# Side-chain swaps in a nanobody against SlyD

The target is the FKBP-type peptidyl-prolyl cis-trans isomerase SlyD from Olivibacter.

Target sequence: MRIESDKVVTLRYSMFNGKDELIENMLAGPAIRYMHGAGKILPALEDQLNGMLAGEERTIWLNKDDYPGELDDDFRVEIIIDEVRPATDEELKNGIAEQTVREDVCGDDCIC

Starting nanobody, numbered sequentially along the chain: EVQLVESGGGLVQAGGSLRLSCVASGISIKNHGMAWYRQPPGNERDWVATISKVAIQYADSVKGRFTVSRDNAKNTLYLQMNSLEPEDTATYYCWDANDEIWGQGTLVTVSS

Computed backbone of the complex, before any changes:
């Protein structure tokens, strides 16, 4: 099943900066589960995930020059797609998980 | 030595609010995937919230009531808990996905 709008995607990843240093490792953490096309994850990454299949692993490059205002560095992301399934009718109405609050939108001590 | 130290737990009435803090020392948590977990009395540790560069996500049980955030200047992760319910009673742990390190936990008790 291919990633596209209204699919529920479960993924894990690791992220490296422009110096190829590991900065974020979500391989051991809780997998990210989101409804594709609903703006629930980093937009630069969501754009690159279209058409990927369950079980696929991919290296994704996010260049700050291609995403001004969104990215403050270049990133290499090693993605593992664990699951792709259709959203249920309930999920289409109510969502699958919590509201997405962008990490850096609010700054210090902000409650988002 | 790398440590995560939670604080802000306590006794609160149902419908009340608490803000938990997790202060990191010995590492910077900037860019790290971080999560909150909770362990209700006599139960396993359950995922509560994740903050990452890709997404901010919440367990269904805390949807719309809890907000995770980070203050990079203070090297501190927060969990704002609103509309608390008795089933939110648990020891709350912060977790650094990059280093796979747990804090010591802070107890939250919600009375009806």
């Amino acid at each position: 099943m291919r990633i596209e709008s209204d699919k529920v995607v479960t993924l894990r990843y690791s992220m490296f900066n422009g110096k190829d240093e590991l900065i974020e490792n979500m391989l051991a953490g809780p997998a990210i589960r989101y409804m594709h096309g609903a703006g629930k994850i980093l937009p630069a990454l969501e754009d690159q995930l279209n058409g990927m299949l369950a079980g696929e692993e991919r290296t994704i490059w996010l260049n700050k020059d291609d995403y001004p205002g969104e990215l403050d560095d270049d990133f290499r992301v090693e993605i593992i797609i664990d699951e792709v399934r259709p959203a249920t009718d309930e999920e289409l109405k109510n969502g699958i998980a919590e509201q997405t609050v962008r990490e850096d939108v609010c700054g210090d001590d902000c409650i988002c | 030595e790398v440590q995560l130290v939670e604080s802000g737990g306590g006794l609160v009435q149902a419908g009340g609010s608490l803000r938990l803090s997790c202060v990191a020392s010995g590492i910077s948590i900037k860019n790290h995937g971080m999560a909150w977990y909770r362990q209700p009395p006599g139960n396993e540790r359950d995922w509560v919230a994740t903050i990452s560069k890709v997404a901010i996500q919440y367990a269904d049980s805390v949807k719309g009531r809890f907000t995770v955030s980070r203050d990079n200047a203070k090297n501190t992760l927060y969990l704002q808990m609103n509309s608390l319910e008795p089933e939110d009673t648990a020891t709350y742990y912060c977790w650094d996905a990059n280093d796979e390190i747990w804090g010591q936990g802070t107890l939250v008790t919600v009375s009806s």

All structures and binding outcomes here are computed predictions, with nothing measured.

## 1. A55L+A97Q

Binder A55 rests against target I32 and I41, while binder A97 grazes target N25 and M26. What would you expect from A55L+A97Q?

Expect weaker binding, so the starting design remains the incumbent. L55 keeps the same partners, and Q97 meets target M26 and hydrogen-bonds to the A28 backbone. However, the binder shifts and loses other contacts with target I32 and A28, which may outweigh the gain.

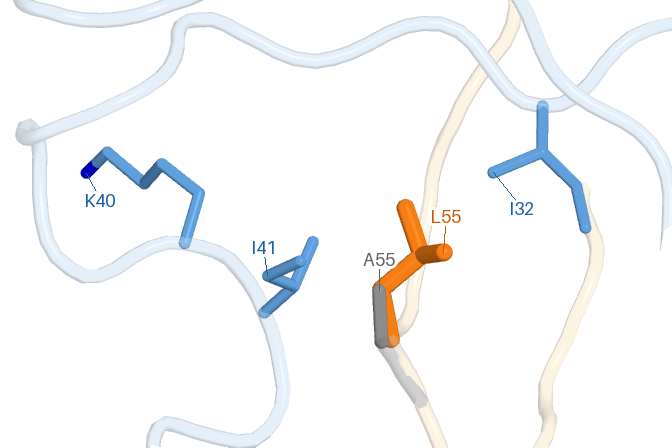
A55L beside target I32, K40 and I41, with the old side chain gray, the new one orange and target residues blue. Dashes in these pictures mark polar contacts in a single prediction; the discussion ignores those that don't recur across predictions.

## 2. G33H+N98S

Binder G33 skims target E24 and M26, and N98 in CDR3 hydrogen-bonds to the target backbone at I23 and N25. Does G33H+N98S show enhanced predicted affinity over the incumbent?

No, predicted affinity is greatly diminished. No reliable pose emerges. Histidine may crowd the interface, and serine may be too short to preserve asparagine's bonds.

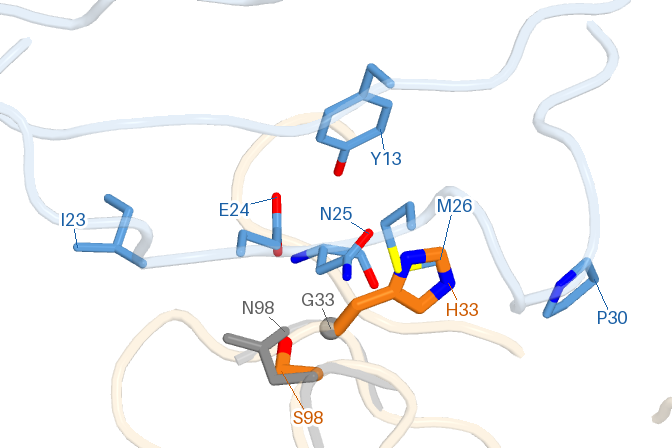
G33H+N98S laid onto the incumbent's pose, near target I23, E24, N25 and M26.

## 3. S52E+A55L

In CDR2, S52 hydrogen-bonds to target Y13 and touches M26, while binder A55 meets target I32 and I41. Does S52E+A55L improve binding, or is it a liability?

It is a severe predicted liability, leaving the binder's placement uncertain. Since L55 still allows a pose in variant 1, suspicion falls on glutamate, which brings bulk and charge into largely nonpolar surroundings.

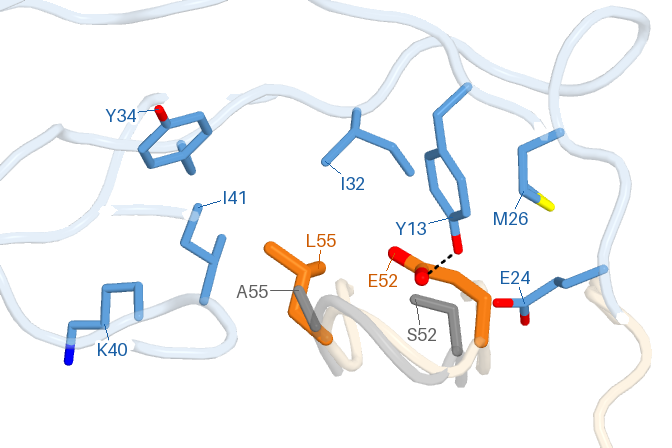
S52E+A55L with target Y13, M26, I32 and I41.

## 4. N31Y+W95T

N31 in CDR1 leans on target I23, and W95 in CDR3 brushes target A28 and G29. Might N31Y+W95T be expected to bind more poorly?

Yes, poorer binding is expected. Y31 only grazes target I23 and D72, and T95 has no lasting contact. The pose shifts and binder N98 loses its bond to target I23, so the harm may be partly indirect.

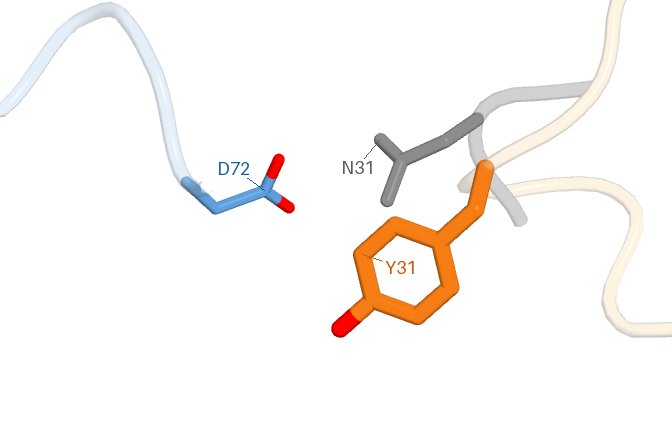
N31Y near target D72, with the old binder laid onto the new pose.

## 5. I51L+S52Q

Binder I51 has no steady partner, whereas S52 contacts target Y13 and M26. Would I51L+S52Q disrupt binding?

Yes, modelled binding is badly disrupted. L51 remains unengaged, while Q52 keeps the hydrogen bond to target Y13 and packs against Y13, M26 and I32. Binder A55 and N98 lose some packing, suggesting that the longer side chain displaces other parts of the interface.

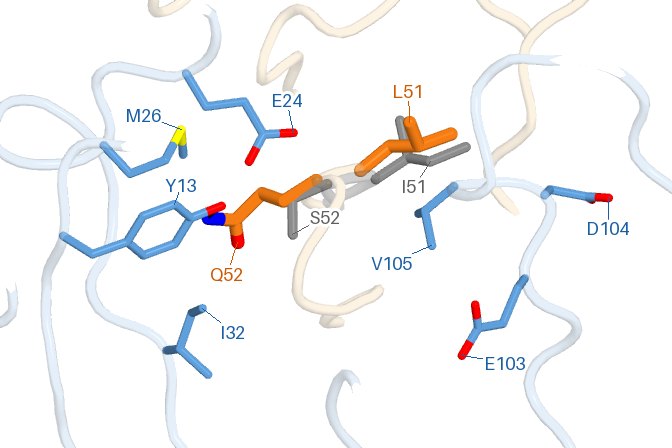
I51L+S52Q with target Y13, M26 and I32.

## 6. K53L+V54Y

Binder K53 lies along target M15, I23, E24 and F75. Its CDR2 neighbor V54 nestles among target Y13, I41 and L45, bonding backbone to backbone with L42. What would you expect from K53L+V54Y?

Expect much weaker binding. Without a dependable pose the cause is uncertain, but tyrosine may overfill valine's hydrophobic niche, and branched leucine may fit worse than slender lysine.

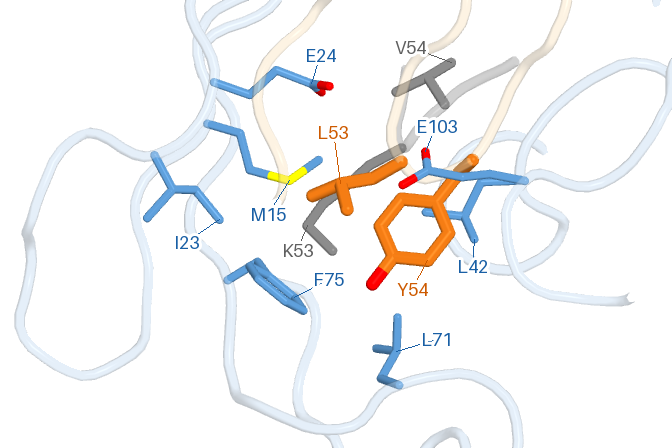
K53L+V54Y laid onto the incumbent's pose, near target M15, I23, L42 and F75.

## 7. G33K+S52R

Binder G33 and S52 both lie by target M26, and the serine bonds to target Y13. Does G33K+S52R enhance predicted affinity?

No, predicted affinity falls sharply. The model cannot place the binder with confidence, plausibly because two long, positive side chains compete for a small space.

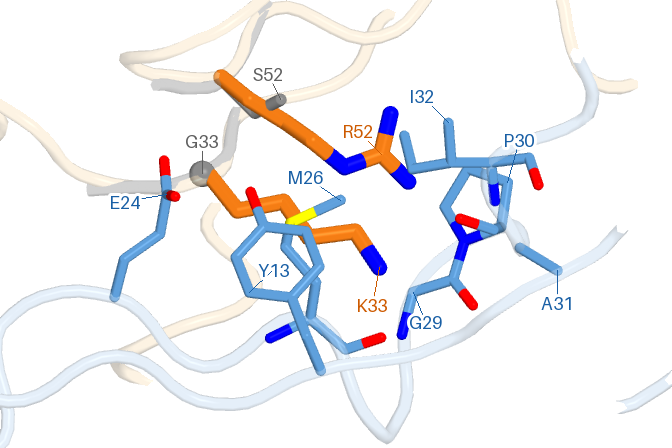
G33K+S52R laid onto the incumbent's pose, near target Y13, E24 and M26.

## 8. S52A+Y58R

Binder S52 bonds to target Y13, and Y58, further along CDR2, scarcely reaches target A97 and Q99. Does S52A+Y58R improve binding, or is it a liability?

It improves predicted binding and becomes the incumbent. A52 gives up the hydrogen bond but stays against target M26, while R58 forms a salt bridge with target E98. In the shifted pose, binder K30 and T50 gain target D108 and P30, respectively. The charge pair is a plausible contributor, though neither swap is tested alone.

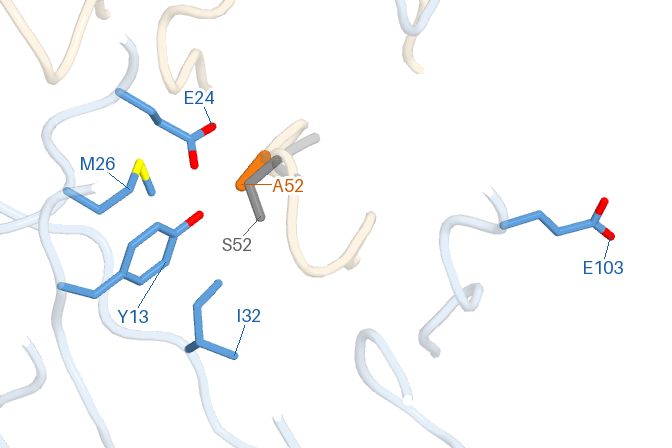
S52A with target Y13, M26 and I32.

## 9. A52S+E100Q

Binder A52 touches target M26, and E100 in CDR3 touches target A28. Might A52S+E100Q bind more poorly?

No; binding is expected to be similar, and the incumbent stays. S52 regains its bond to target Y13, and Q100 still meets target A28. Unless the swaps offset each other, small size seems to matter more at position 52 than that bond does.

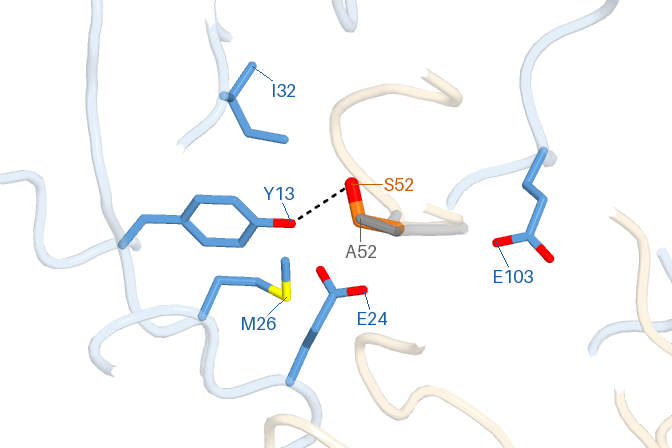
A52S with target Y13, M26 and I32.

## 10. H32R+K53R

Binder H32 lightly touches target I23 and E24, while binder K53 packs against both and against target M15. Would H32R+K53R disrupt binding?

Yes, predicted binding weakens. R32 stays peripheral, and R53 gains target F75 and a salt bridge to D72. Binder K30, N31 and A35 lose contacts, however, so the new charge pair may not repay a loosened CDR1.

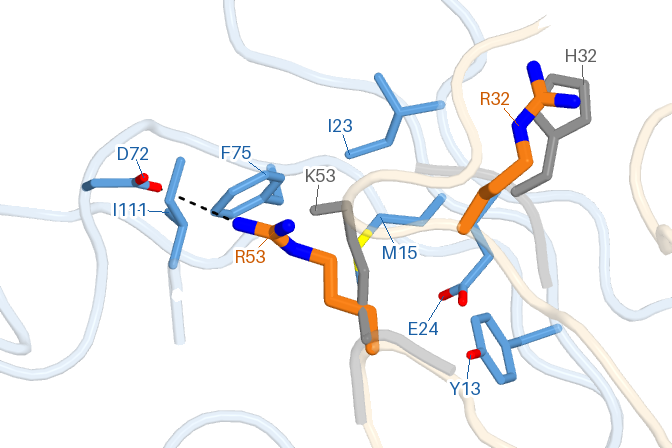
H32R+K53R with target M15, I23, D72 and F75.

## 11. N31R+K53F

Binder N31 and K53 share target I23, and the lysine also lines target M15 and E24. What would you expect from N31R+K53F?

Expect far weaker binding. R31 forms salt bridges with target D72 and D109, and F53 sits among target M15, L42, F75 and I111. These attractive contacts do not explain the drop. Losses elsewhere, including binder W95's hydrogen bond to target G29, may contribute.

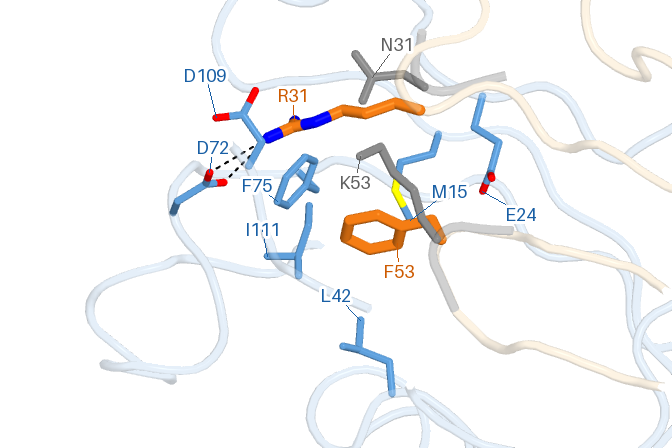
N31R+K53F with target M15, D72, F75 and D109.

## 12. G33M+Q57F

Binder G33 grazes target E24 and M26. Q57 in CDR2 rests on target I32 and hydrogen-bonds to the R33 backbone. Does G33M+Q57F show enhanced predicted affinity?

No, computed affinity is much diminished. M33 presses on target E24 and M26, and F57 on target M26, I32 and T100, but the binder moves. Phenylalanine cannot supply glutamine's hydrogen bond, and methionine may push CDR1 away.

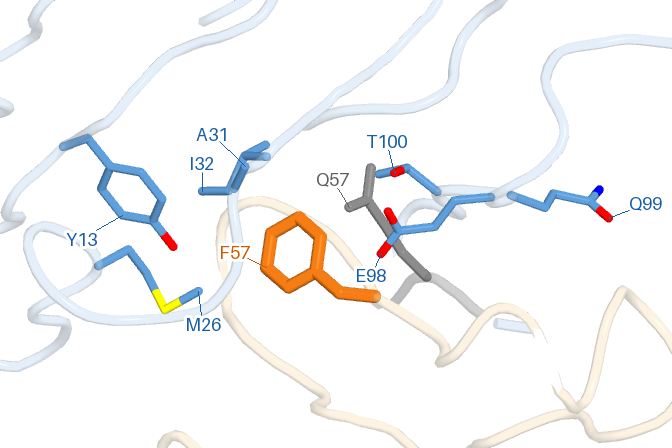
Q57F with target M26, I32 and T100.

## 13. K53R+V54L

Binder K53 lines target M15, I23 and E24, and binder V54 fits against target Y13, I32 and L45. Does K53R+V54L improve binding, or is it a liability?

It is a predicted liability. R53 extends to target F75, D109 and C110, while L54 trades target I32 for M15. The contacts give no clear cause, though this loop may tolerate even modest enlargement poorly.

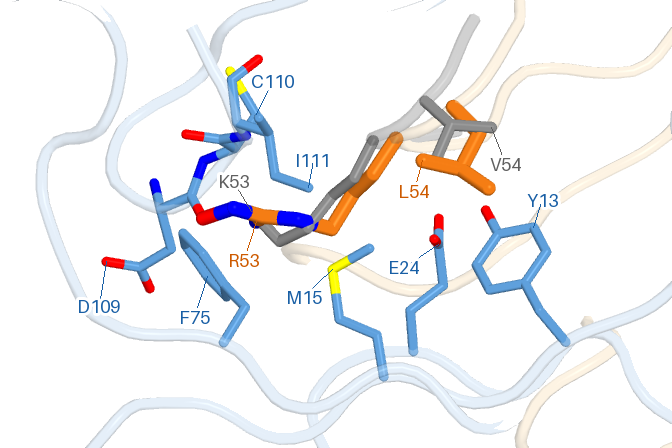
K53R+V54L with target Y13, M15, F75 and D109.

## 14. K30M+T50V

K30 in CDR1 lies against target D108 and D109, and T50 in CDR2 against target P30. Might K30M+T50V bind more poorly?

Yes, poorer binding is expected. V50 keeps its partner, but M30 has no stable contact, and binder N31, A52 and V54 lose some packing. Removing a positive charge beside the target's acidic tail may be part of the cost.

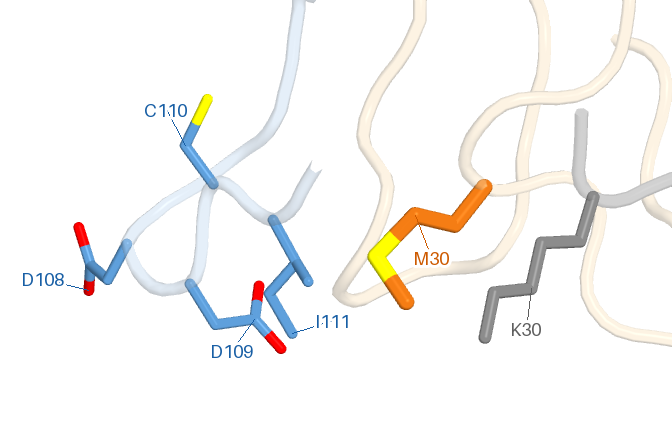
K30M with target D108, D109, C110 and I111.

## 15. N31L+G33V

In CDR1, N31 touches target I23, while binder G33 just reaches target E24 and M26. Would N31L+G33V disrupt binding?

Yes, predicted binding suffers heavily. Both new side chains pack against those same partners, yet the pose shifts and binder A35 and T50 leave target P30. As with the other replacements for G33, added bulk may act as a wedge.

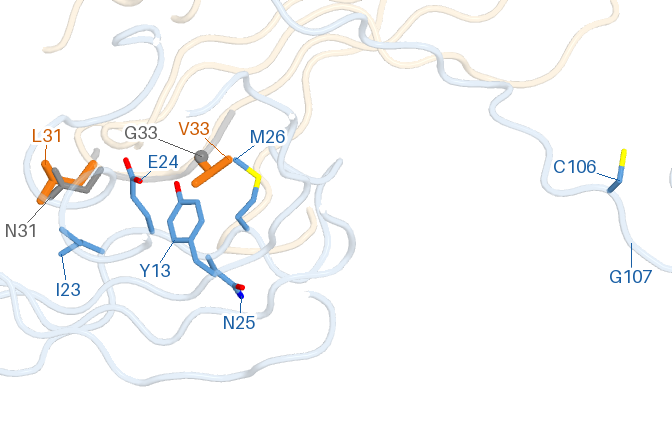
N31L+G33V with target I23, E24 and M26.

## 16. N31R+Q57E

Binder N31 meets target I23, and binder Q57 holds target I32 and the R33 backbone. What would you expect from N31R+Q57E?

Expect much weaker binding. R31 still touches target I23 in an altered pose, but E57 only brushes target R33, Y34 and Q99. Glutamate lacks glutamine's hydrogen-bond donor, which may explain the lost backbone bond.

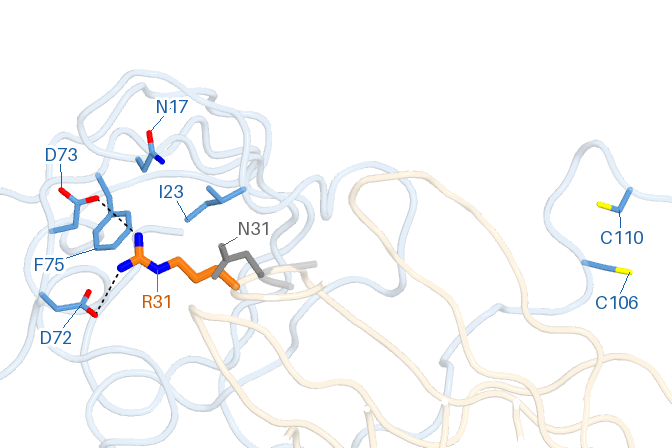
N31R with target I23, D72 and F75.

## 17. A52R+R58Y

Binder A52 sits against target M26, and binder R58 pairs with target E98. Does A52R+R58Y enhance predicted affinity?

No, it is predicted to be far lower. Y58 loses the salt bridge, while R52 reaches target Y13, E24, I32 and the P30 backbone as the binder shifts. Both crowding and the missing charge pair could be responsible.

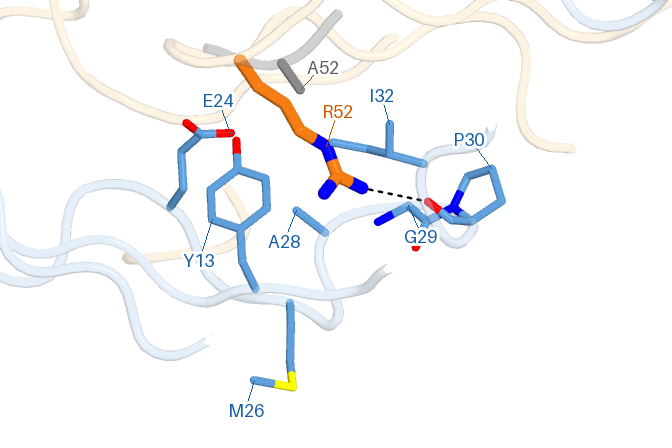
A52R with target Y13, E24, P30 and I32.

## 18. A59R+E100Q

A59 in CDR2 has no consistent target contact, and binder E100 rests on target A28. Does A59R+E100Q improve binding, or is it a liability?

It improves predicted binding and becomes the incumbent. R59 merely grazes target E98, and Q100 keeps target A28, so direct contacts explain little. Both swaps make the binder more positive, which may suit this acidic target.

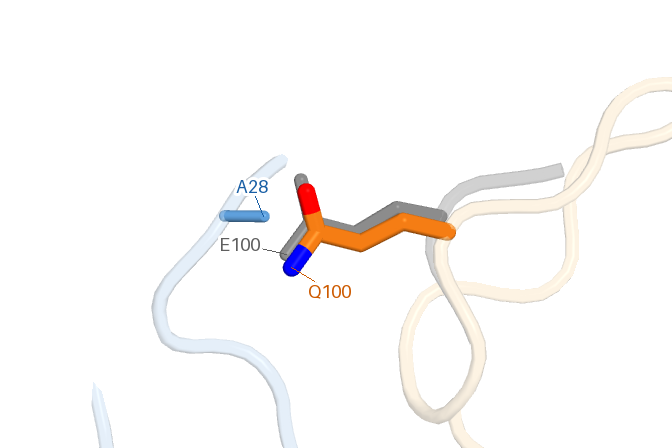
E100Q with target A28.

## What the predictions favor

The best design carries S52A+Y58R+A59R+E100Q and is predicted to bind far better than the start, with a confidently modelled interface.

Final sequence: EVQLVESGGGLVQAGGSLRLSCVASGISIKNHGMAWYRQPPGNERDWVATIAKVAIQRRDSVKGRFTVSRDNAKNTLYLQMNSLEPEDTATYYCWDANDQIWGQGTLVTVSS

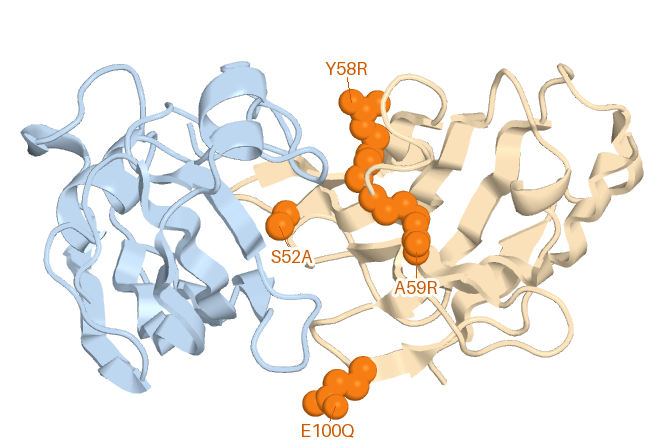
The final complex, with the target pale blue, the binder pale orange and side chains that differ from the start as orange spheres.

CDR2 carries much of the interface. The predictions favor alanine or serine at binder position 52 beside target M26, lysine at 53 along target M15, I23 and E24, and compact valine at 54 against target Y13, I32 and L45. They also favor keeping the amides of binder Q57 and N98, which hydrogen-bond to the target backbone. In CDR1, they favor glycine at 33 and asparagine at 31, against target I23.

Arginines at binder positions 58 and 59 and neutral glutamine at 100 accompany the predicted gains, although none is tested alone. In the final model, binder R58 hydrogen-bonds to target T100 in place of its earlier salt bridge.

The predictions argue against bulk at binder positions 33 and 52, enlarging 53 or 54, and giving up hydrogen bonds to the target backbone. Extra contacts from a larger side chain seldom appear to compensate for disturbing the surrounding fit.